Side-chain replacements in a minibinder against a Bdellovibrio DUF2203 protein

A loop leucine marked the binding site on the target, a DUF2203 domain-containing protein from Bdellovibrio. The site also took in a neighbouring loop and a helical surface bearing both aliphatic residues and glutamates. Nothing was measured in a laboratory: all structures and outcomes were computational predictions.

Target sequence: MVLRDKNFVSTIFAINKKKLFTLEEANELLPLVIKLTEESSRKVKKLINQLEAFPDKKNQKALELEEQVNKYIELWQTKIEKLGLRPKGLWLCDFDNGGGYFCWKYPESKITFFHGYNEGFSGRKKLEIDDSHATI

Starting 65-residue binder: MLSIEEKKERARRILEALEAGNKDWQKELNKAGVALIKLQREGVEYEDKPEKFIEILKKFIDSDQ

Modelled complex:
């Protein structure tokens, strides 16, 4: 029998399991990802500045500020996950494309990098869409 | 509000996840966001190489405070 039925079943499973992104879909979603990340980053920066003003980091108020930092980071993670993305180190998001990840880190304005499933952020490479196309 | 001992226990769970090679260990790092921000400001690459973050957690766990 032809293996066509096997590929069709694999496509059905991908639809039912998790979101995969084309580059176009990732770039369409990116403005929202940037907005959410910028809002969270700004709130965290404000809290860190307040925390740094405390001479005694074991002060009860300083401990409360630390927990607020962690809370806003967790909220960011949750928002990013609800969009179907993988939140990574601050402030990095991976878009699963079926063969690896499109890789974005705040404040980058576009999706221009990717890496394999077994590679991390330091192994990311520029997308080779047609590197001479726009300059010709 | 987490006590110091509860924060130390959270740090121990993060270390366990890192040592187990959990693919989602980055989510565990984000639970200790102040340490991550300090590393980020110092230019330390922790997303692929968590050794500096591990060192910070171990020092916190082992502190008398």

In the starting model, binder helix 3 laid Val34, Leu36 and Ile37 against a largely hydrophobic surface that included that leucine, target Leu90. Helix 1 presented Lys7 and Arg10 to target glutamates, and the binder loop after helix 3 reached target Lys105 and Gly120 to Ser122. Each candidate was made from, and compared with, the best design so far. All replacements were in the binder.

(1) The candidate carrying p.Leu2Phe and p.Val34Leu ranked about the same as the starting design. Binder Leu2, near the N terminus, had rested on target Glu67, and binder Val34 on target Leu51, Glu66 and Val69. Both replacements added hydrophobic bulk, but the candidate could not be placed reliably, so its contacts were unknown. It was not kept.

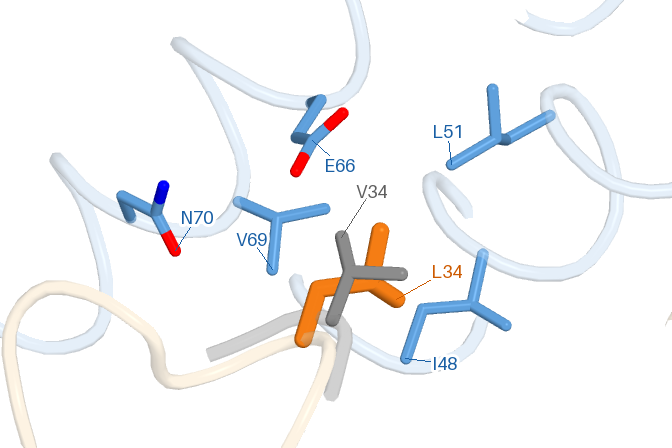
The p.Val34Leu site, with the old side chain in gray, the new one in orange and target residues, including Leu51, Glu66 and Val69, in blue. Each close-up shows one of several predicted models, with close polar atoms joined by dashes; the discussion ignores those that don't recur across predictions.

(2) Together, p.Leu36Ala and p.Glu47Ser were predicted to be deleterious. Binder Leu36 had lain against target Leu90, while binder loop residue Glu47 had formed a salt bridge with target Lys105. No dependable model of the complex emerged. Loss of hydrophobic cover, loss of charge or both may have been responsible.

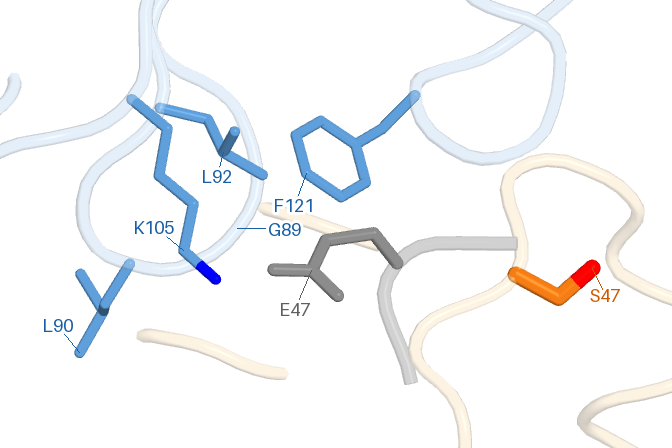
The p.Glu47Ser site, with target Leu90, Lys105 and Phe121.

(3) The combination of p.Met1His, p.Gln26Tyr and p.Ile37Met was predicted to be neutral and was not retained. The binder's first residue moved from target Glu64 to Leu63. In helix 2, Tyr26 kept the glutamine's contact with target Lys88, added Pro87 and made a backbone hydrogen bond to target Gln77. Binder Met37 met target Val44, Ile48 and Leu90 just as isoleucine had, suggesting that this patch could accept another nonpolar shape.

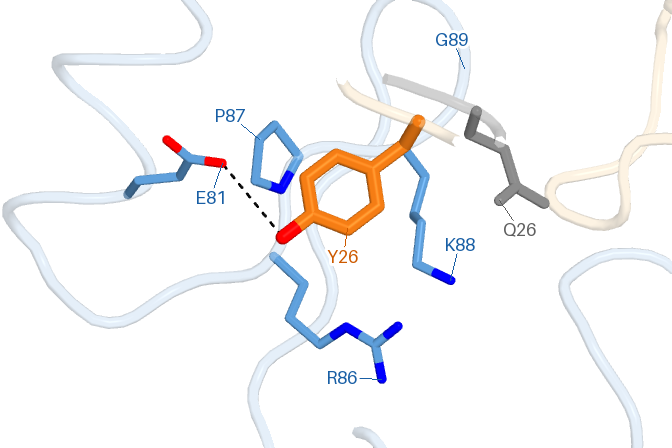
The p.Gln26Tyr site, with target Arg86, Pro87 and Lys88.

(4) With p.Val34Gln and p.Leu36Phe, the modelled interaction got weaker. A polar amide replaced the valine beside target Leu51 and Val69, and an aromatic ring replaced the leucine on target Leu90. Either might have fitted these aliphatic neighbours poorly, although the binding mode was too uncertain to show it.

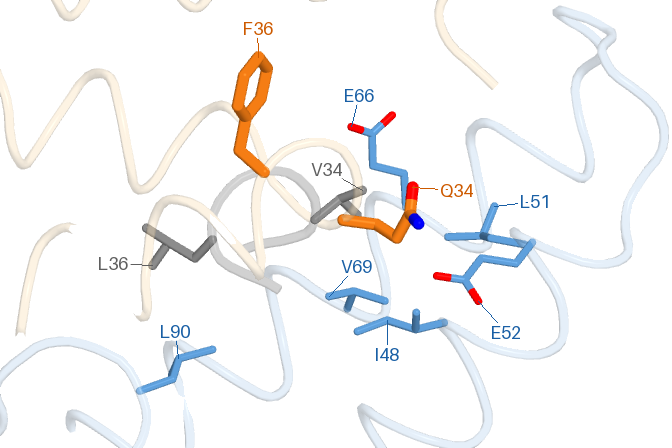
The p.Val34Gln and p.Leu36Phe sites, with target Leu51, Glu66, Val69 and Leu90.

(5) Combining p.Leu36Ala, p.Gln40Leu and p.Glu47Leu gave a poorer predicted binder. Gln40, in binder helix 3, had hydrogen-bonded to the backbone of target Leu90. Leucine side chains could supply neither that bond nor the salt bridge from binder Glu47 to target Lys105, and alanine offered Leu90 less surface. These were plausible costs, but no trustworthy arrangement was obtained. The starting design remained the best so far.

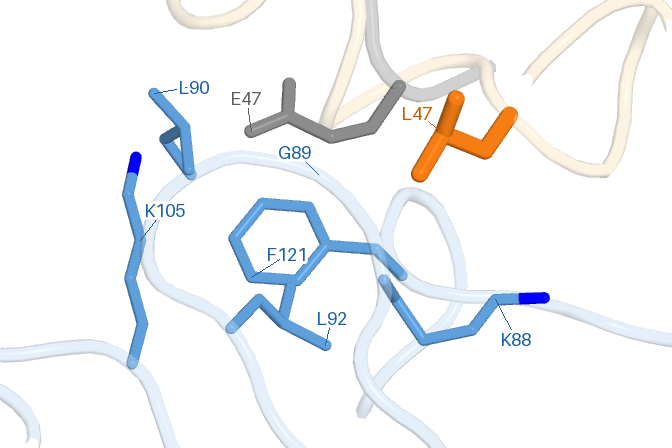
The p.Glu47Leu site, with target Lys88, Lys105 and Phe121.

(6) The pair p.Asn30Leu and p.Asp48Gly left the ranking essentially unchanged. Asn30, in binder helix 2, had contacted target Ile73 and Gln77 and hydrogen-bonded to the Lys88 backbone. Leucine instead lay against target Gln77, Pro87, Gly89 and Leu90. In the binder loop, Gly48 only grazed target Ser122, giving up the aspartate's hydrogen bonds to Phe121 and Ser122, and binder Arg10 lost its salt bridge. New packing may have offset these losses. Neither replacement was carried forward.

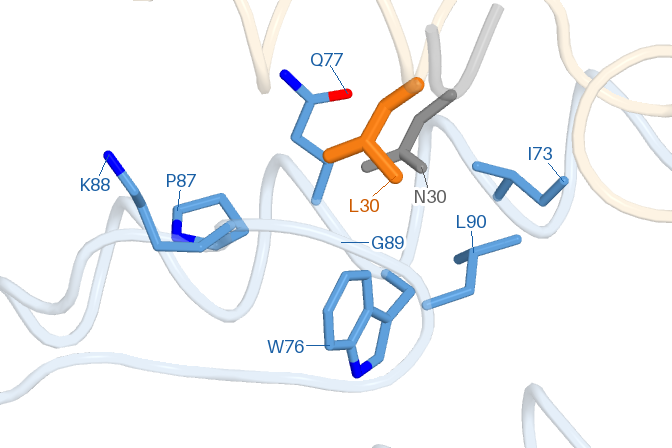
The p.Asn30Leu site, with target Ile73, Gln77, Pro87 and Leu90.

(7) The candidate carrying p.Ala32Val and p.Tyr46Phe ranked better and became the best design so far. Binder loop position 32 only brushed target Asn70, before and after. Binder Tyr46 had hydrogen-bonded to the target Leu90 backbone, whereas phenylalanine, lacking the hydroxyl, settled against target Lys88, Gly89 and Leu92. The binder shifted: its Arg13 and Lys38 gained salt bridges to target Glu66 and Glu52, respectively, while some N-terminal contacts disappeared. Ring packing may have helped, but the replacements were not tested separately.

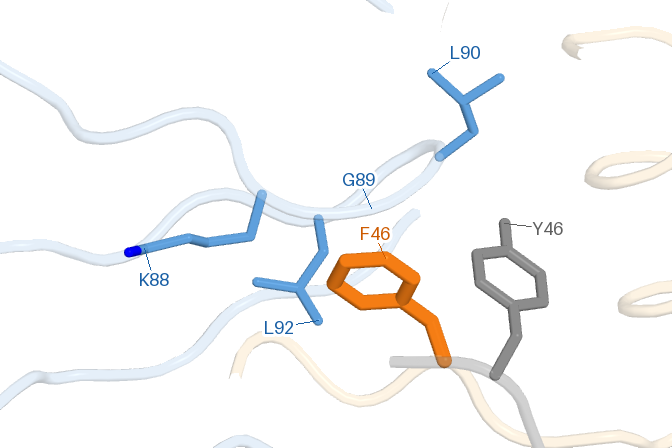
The p.Tyr46Phe site, with target Lys88, Gly89, Leu90 and Leu92.

(8) Introducing p.Lys49Gln and p.Asp64Glu made no clear difference to the calculation, and neither was adopted. Binder loop residue Lys49 had leaned on target Asn118. Glutamine hydrogen-bonded to that residue's backbone and touched target Gly120, while binder position 64 had no consistent partner in either form. The added hydrogen bond thus brought no evident advantage.

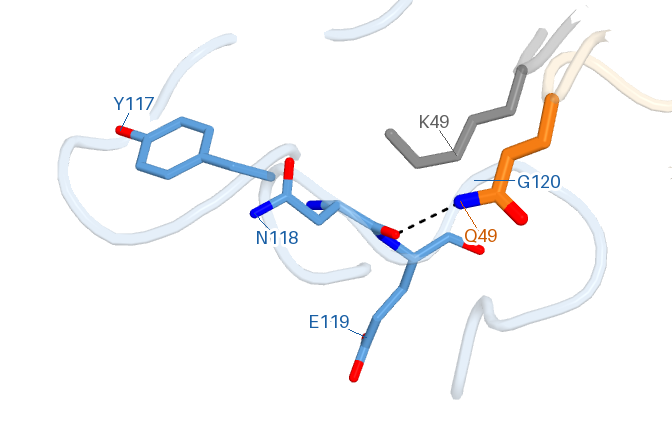
The p.Lys49Gln site, with target Tyr117, Asn118, Glu119 and Gly120.

(9) The pair p.Val34Leu and p.Glu45Asp was strongly disfavored by the calculation. Binder Val34 had contacted target Leu51 and Val69, and binder loop residue Glu45 had paired with target Lys105 while resting on Phe121. The candidate had no reliable placement. Because p.Val34Leu had been part of neutral candidate 1, the shorter reach of aspartate was a reasonable suspect, although leucine might also have been less acceptable in the shifted binder.

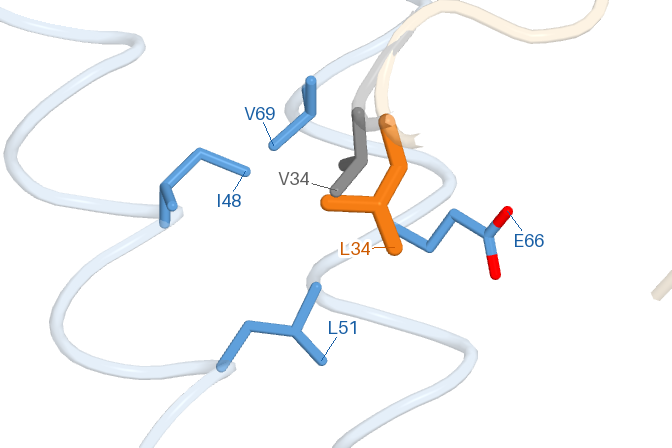
The p.Val34Leu site, with target Ile48, Leu51, Glu66 and Val69.

(10) With p.Leu29Met, p.Arg41Lys and p.Lys49Gln, the modelled interaction got much stronger, and all three were carried forward. In binder helix 3, Arg41 had merely grazed target Ile48, whereas Lys41 formed a salt bridge with target Glu52. In helix 2, Met29 lightly touched target Gln77 and Lys88, where leucine had lacked a partner. Binder position 49 lost its contact with target Asn118. The binder moved again, bringing its Met1 onto target Leu63 and Glu64 and its Ile4 onto target Lys58, while its Val34 left target Leu51 and Val69. The salt bridge and N-terminal packing may have contributed, but no single replacement could be credited.

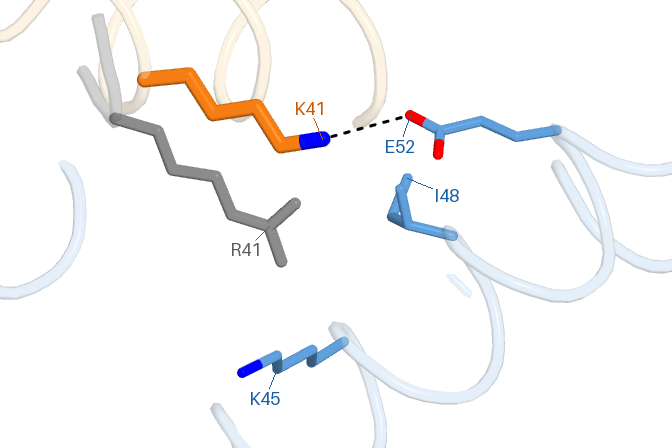
The p.Arg41Lys site, with target Lys45, Ile48 and Glu52.

(11) A candidate with p.Met1Gln, p.Lys7Val and p.Asn30Leu ranked far worse than candidate 10. Binder Lys7 had formed salt bridges with target Glu66 and Glu67 and hydrogen-bonded to the Leu63 backbone, whereas valine made no lasting contact. As the binder shifted, its first residue left target Leu63, Glu64 and Glu67 for Glu52, and its Ile4 and Arg10 lost their previous partners. Binder Leu30 touched target Ile73, Gln77 and Leu90 but lacked the asparagine's hydrogen bond to Gln77. Since p.Asn30Leu had been tolerated in candidate 6, disruption of helix 1 seemed the likelier cause.

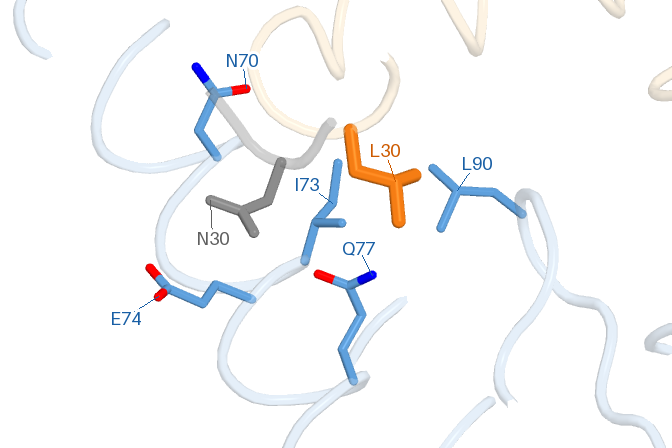
The p.Asn30Leu site, with target Ile73, Glu74, Gln77 and Leu90.

(12) The set p.Met29Val, p.Val32Ser and p.Asp48Ser was predicted to be strongly deleterious. Binder Met29 and Val32 had made only glancing contacts, while binder Asp48 had hydrogen-bonded to target Ser122. The new complex was too uncertain to interpret. Removal of Asp48 had been tolerated in candidate 6, so the old contacts did not readily explain so large a decline.

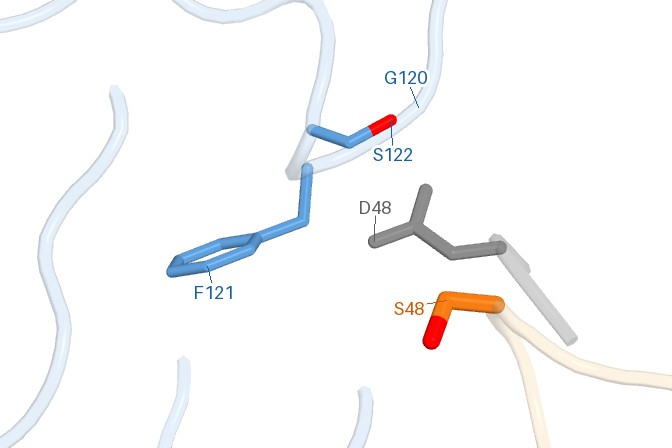
The p.Asp48Ser site, with the candidate superimposed on the earlier design's pose beside target Gly120, Phe121 and Ser122.

(13) Combining p.Arg10Ala, p.Gly33Ser and p.Val34Ala produced a much poorer predicted binder. Binder Ala10 lost the arginine's salt bridge to target Glu67. In helix 3, Ser33 kept the glycine's backbone hydrogen bond to target Asn70 and added packing against Asn70 and Ile73. Binder Ala34 stayed on target Glu66 and also reached Val69 and Asn70. The binder shifted, pulling its Met1 from target Leu63 and Glu64 and its Ile4 from target Lys58. These losses may have outweighed the added contacts.

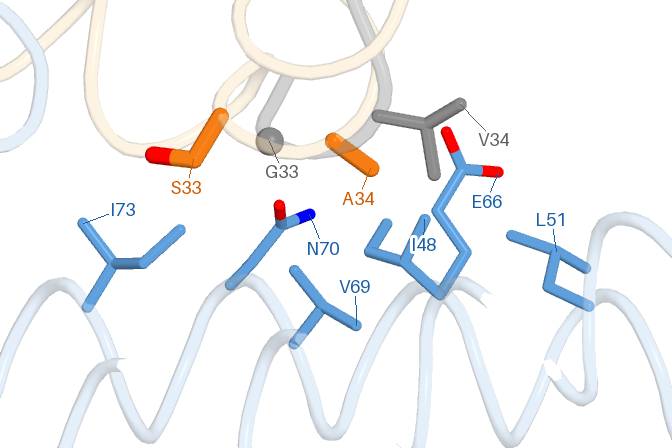
The p.Val34Ala and p.Gly33Ser sites, with target Glu66, Val69, Asn70 and Ile73.

(14) After p.Asn30Leu, p.Ile37Leu and p.Lys41Asp, the modelled interaction became far weaker. Binder Asp41 had no stable contact, probably because a negative side chain could not replace lysine opposite target Glu52. Binder Leu37 kept target Ile48 and Leu90 but exchanged Val44 for Trp91. Binder Leu30 stayed on target Ile73, losing the bond to Gln77 and gaining a backbone bond to Asn70. The binder also moved and shed N-terminal contacts, so charge reversal was only one possible cause.

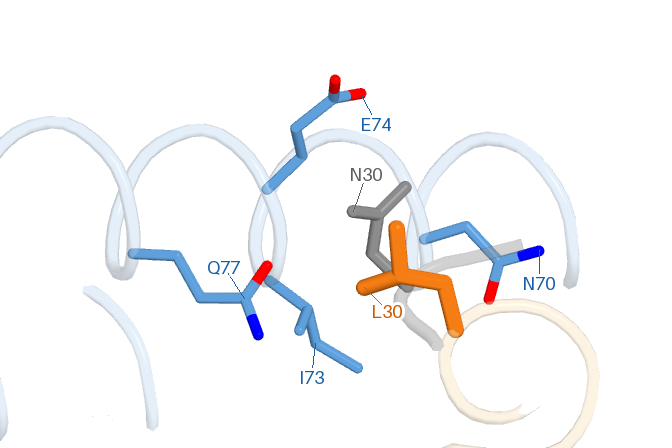
The p.Asn30Leu site, with target Asn70, Ile73, Glu74 and Gln77.

(15) The candidate carrying p.Arg10Lys and p.Leu36Ile ranked far worse. Both replacements were chemically conservative, yet neither new residue held a contact: the salt bridge to target Glu67 and the packing on target Leu90 were lost. The binder shifted, and its Met1 and Ile4 again lost contacts. Side-chain reach and branching therefore seemed to matter beyond charge and hydrophobicity.

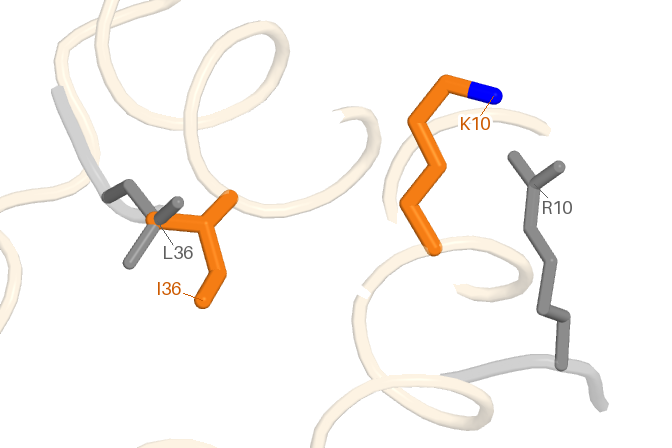
The p.Arg10Lys and p.Leu36Ile sites, with the old binder superimposed on the new pose.

(16) Together, p.Lys31Phe, p.Val34Arg and p.Gln40Glu were heavily disfavored by the calculation. In binder helix 2, Phe31 only skimmed target Asn70, to which Lys31 had made a backbone hydrogen bond. Binder Arg34 gained a salt bridge to target Glu66 and contact with Leu51, and binder Glu40 touched target Trp91 as well as Leu90. However, binder Lys7 lost its hold on target Leu63 and its packing on Glu67, and binder Glu47 approached the like-charged target Asp94. The local gains may have come at the expense of the wider interface.

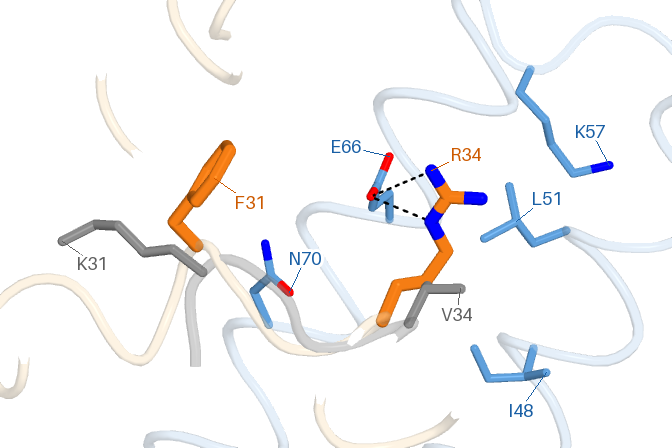
The p.Val34Arg and p.Lys31Phe sites, with target Leu51, Glu66 and Asn70.

(17) The set p.Ile4Glu, p.Val32Tyr and p.Glu47Phe gave a far poorer predicted binder. In binder helix 1, Ile4 had rested on target Lys58 and Leu63. Binder Glu47 had paired with target Lys88, touched Gly120 and hydrogen-bonded to the Phe121 backbone. No credible placement was found. Putting a charge on a nonpolar contact and removing one from a salt bridge were both plausible causes, as was added bulk at binder position 32 beside target Asn70.

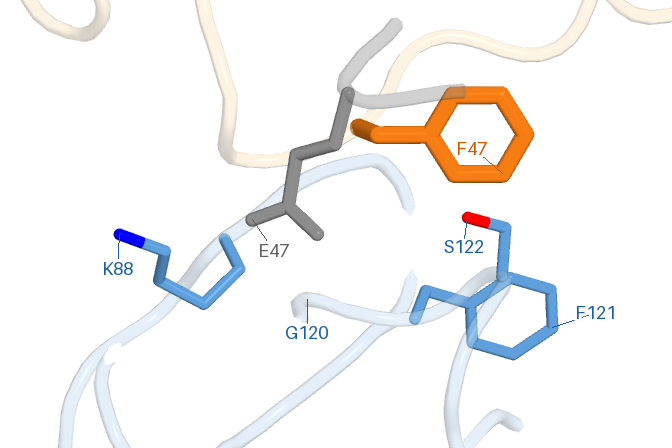
The p.Glu47Phe site, with target Lys88, Gly120, Phe121 and Ser122.

Candidate 10 was the best design overall. It carried p.Leu29Met, p.Ala32Val, p.Arg41Lys, p.Tyr46Phe and p.Lys49Gln, ranked far better than the starting design and had a confidently predicted interface.

Final sequence: MLSIEEKKERARRILEALEAGNKDWQKEMNKVGVALIKLQKEGVEFEDQPEKFIEILKKFIDSDQ

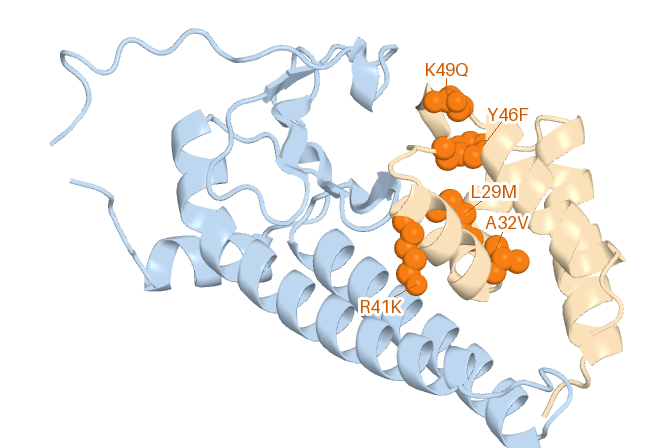
The whole final complex, with the target in pale blue, the binder in pale orange and side chains that differ from the start as orange spheres.

The predictions favored an aliphatic centre flanked by complementary charges, although grouped replacements left each positional preference an inference. At the centre, binder Leu36, Ile37 and Gln40 covered target Leu90, with Ile37 also reaching target Val44 and Ile48. Nearby, the backbone of binder Lys31 and Gly33 bonded to target Asn70, and binder Asn30 to target Gln77. Basic residues suited the acidic helices: binder Lys7 and Arg10 at the target Glu66 and Glu67 patch, and binder Lys41 at target Glu52. Acidic binder Glu45 and Glu47 suited target Lys105 and Lys88, respectively, while nonpolar binder Met1 and Ile4 covered target Leu63. Binder Met29, Val32 and Phe46 arrived in favored candidates but were not among the main final contacts.

The calculation disfavored candidates that removed or reversed those charges, shortened binder Arg10 or Glu45, or replaced binder Leu36, even with isoleucine. No candidate that replaced binder Val34 or Asn30 ranked better. Extra local contacts were generally not rewarded when established ones, especially those of helix 1 and the N terminus, were lost in the process.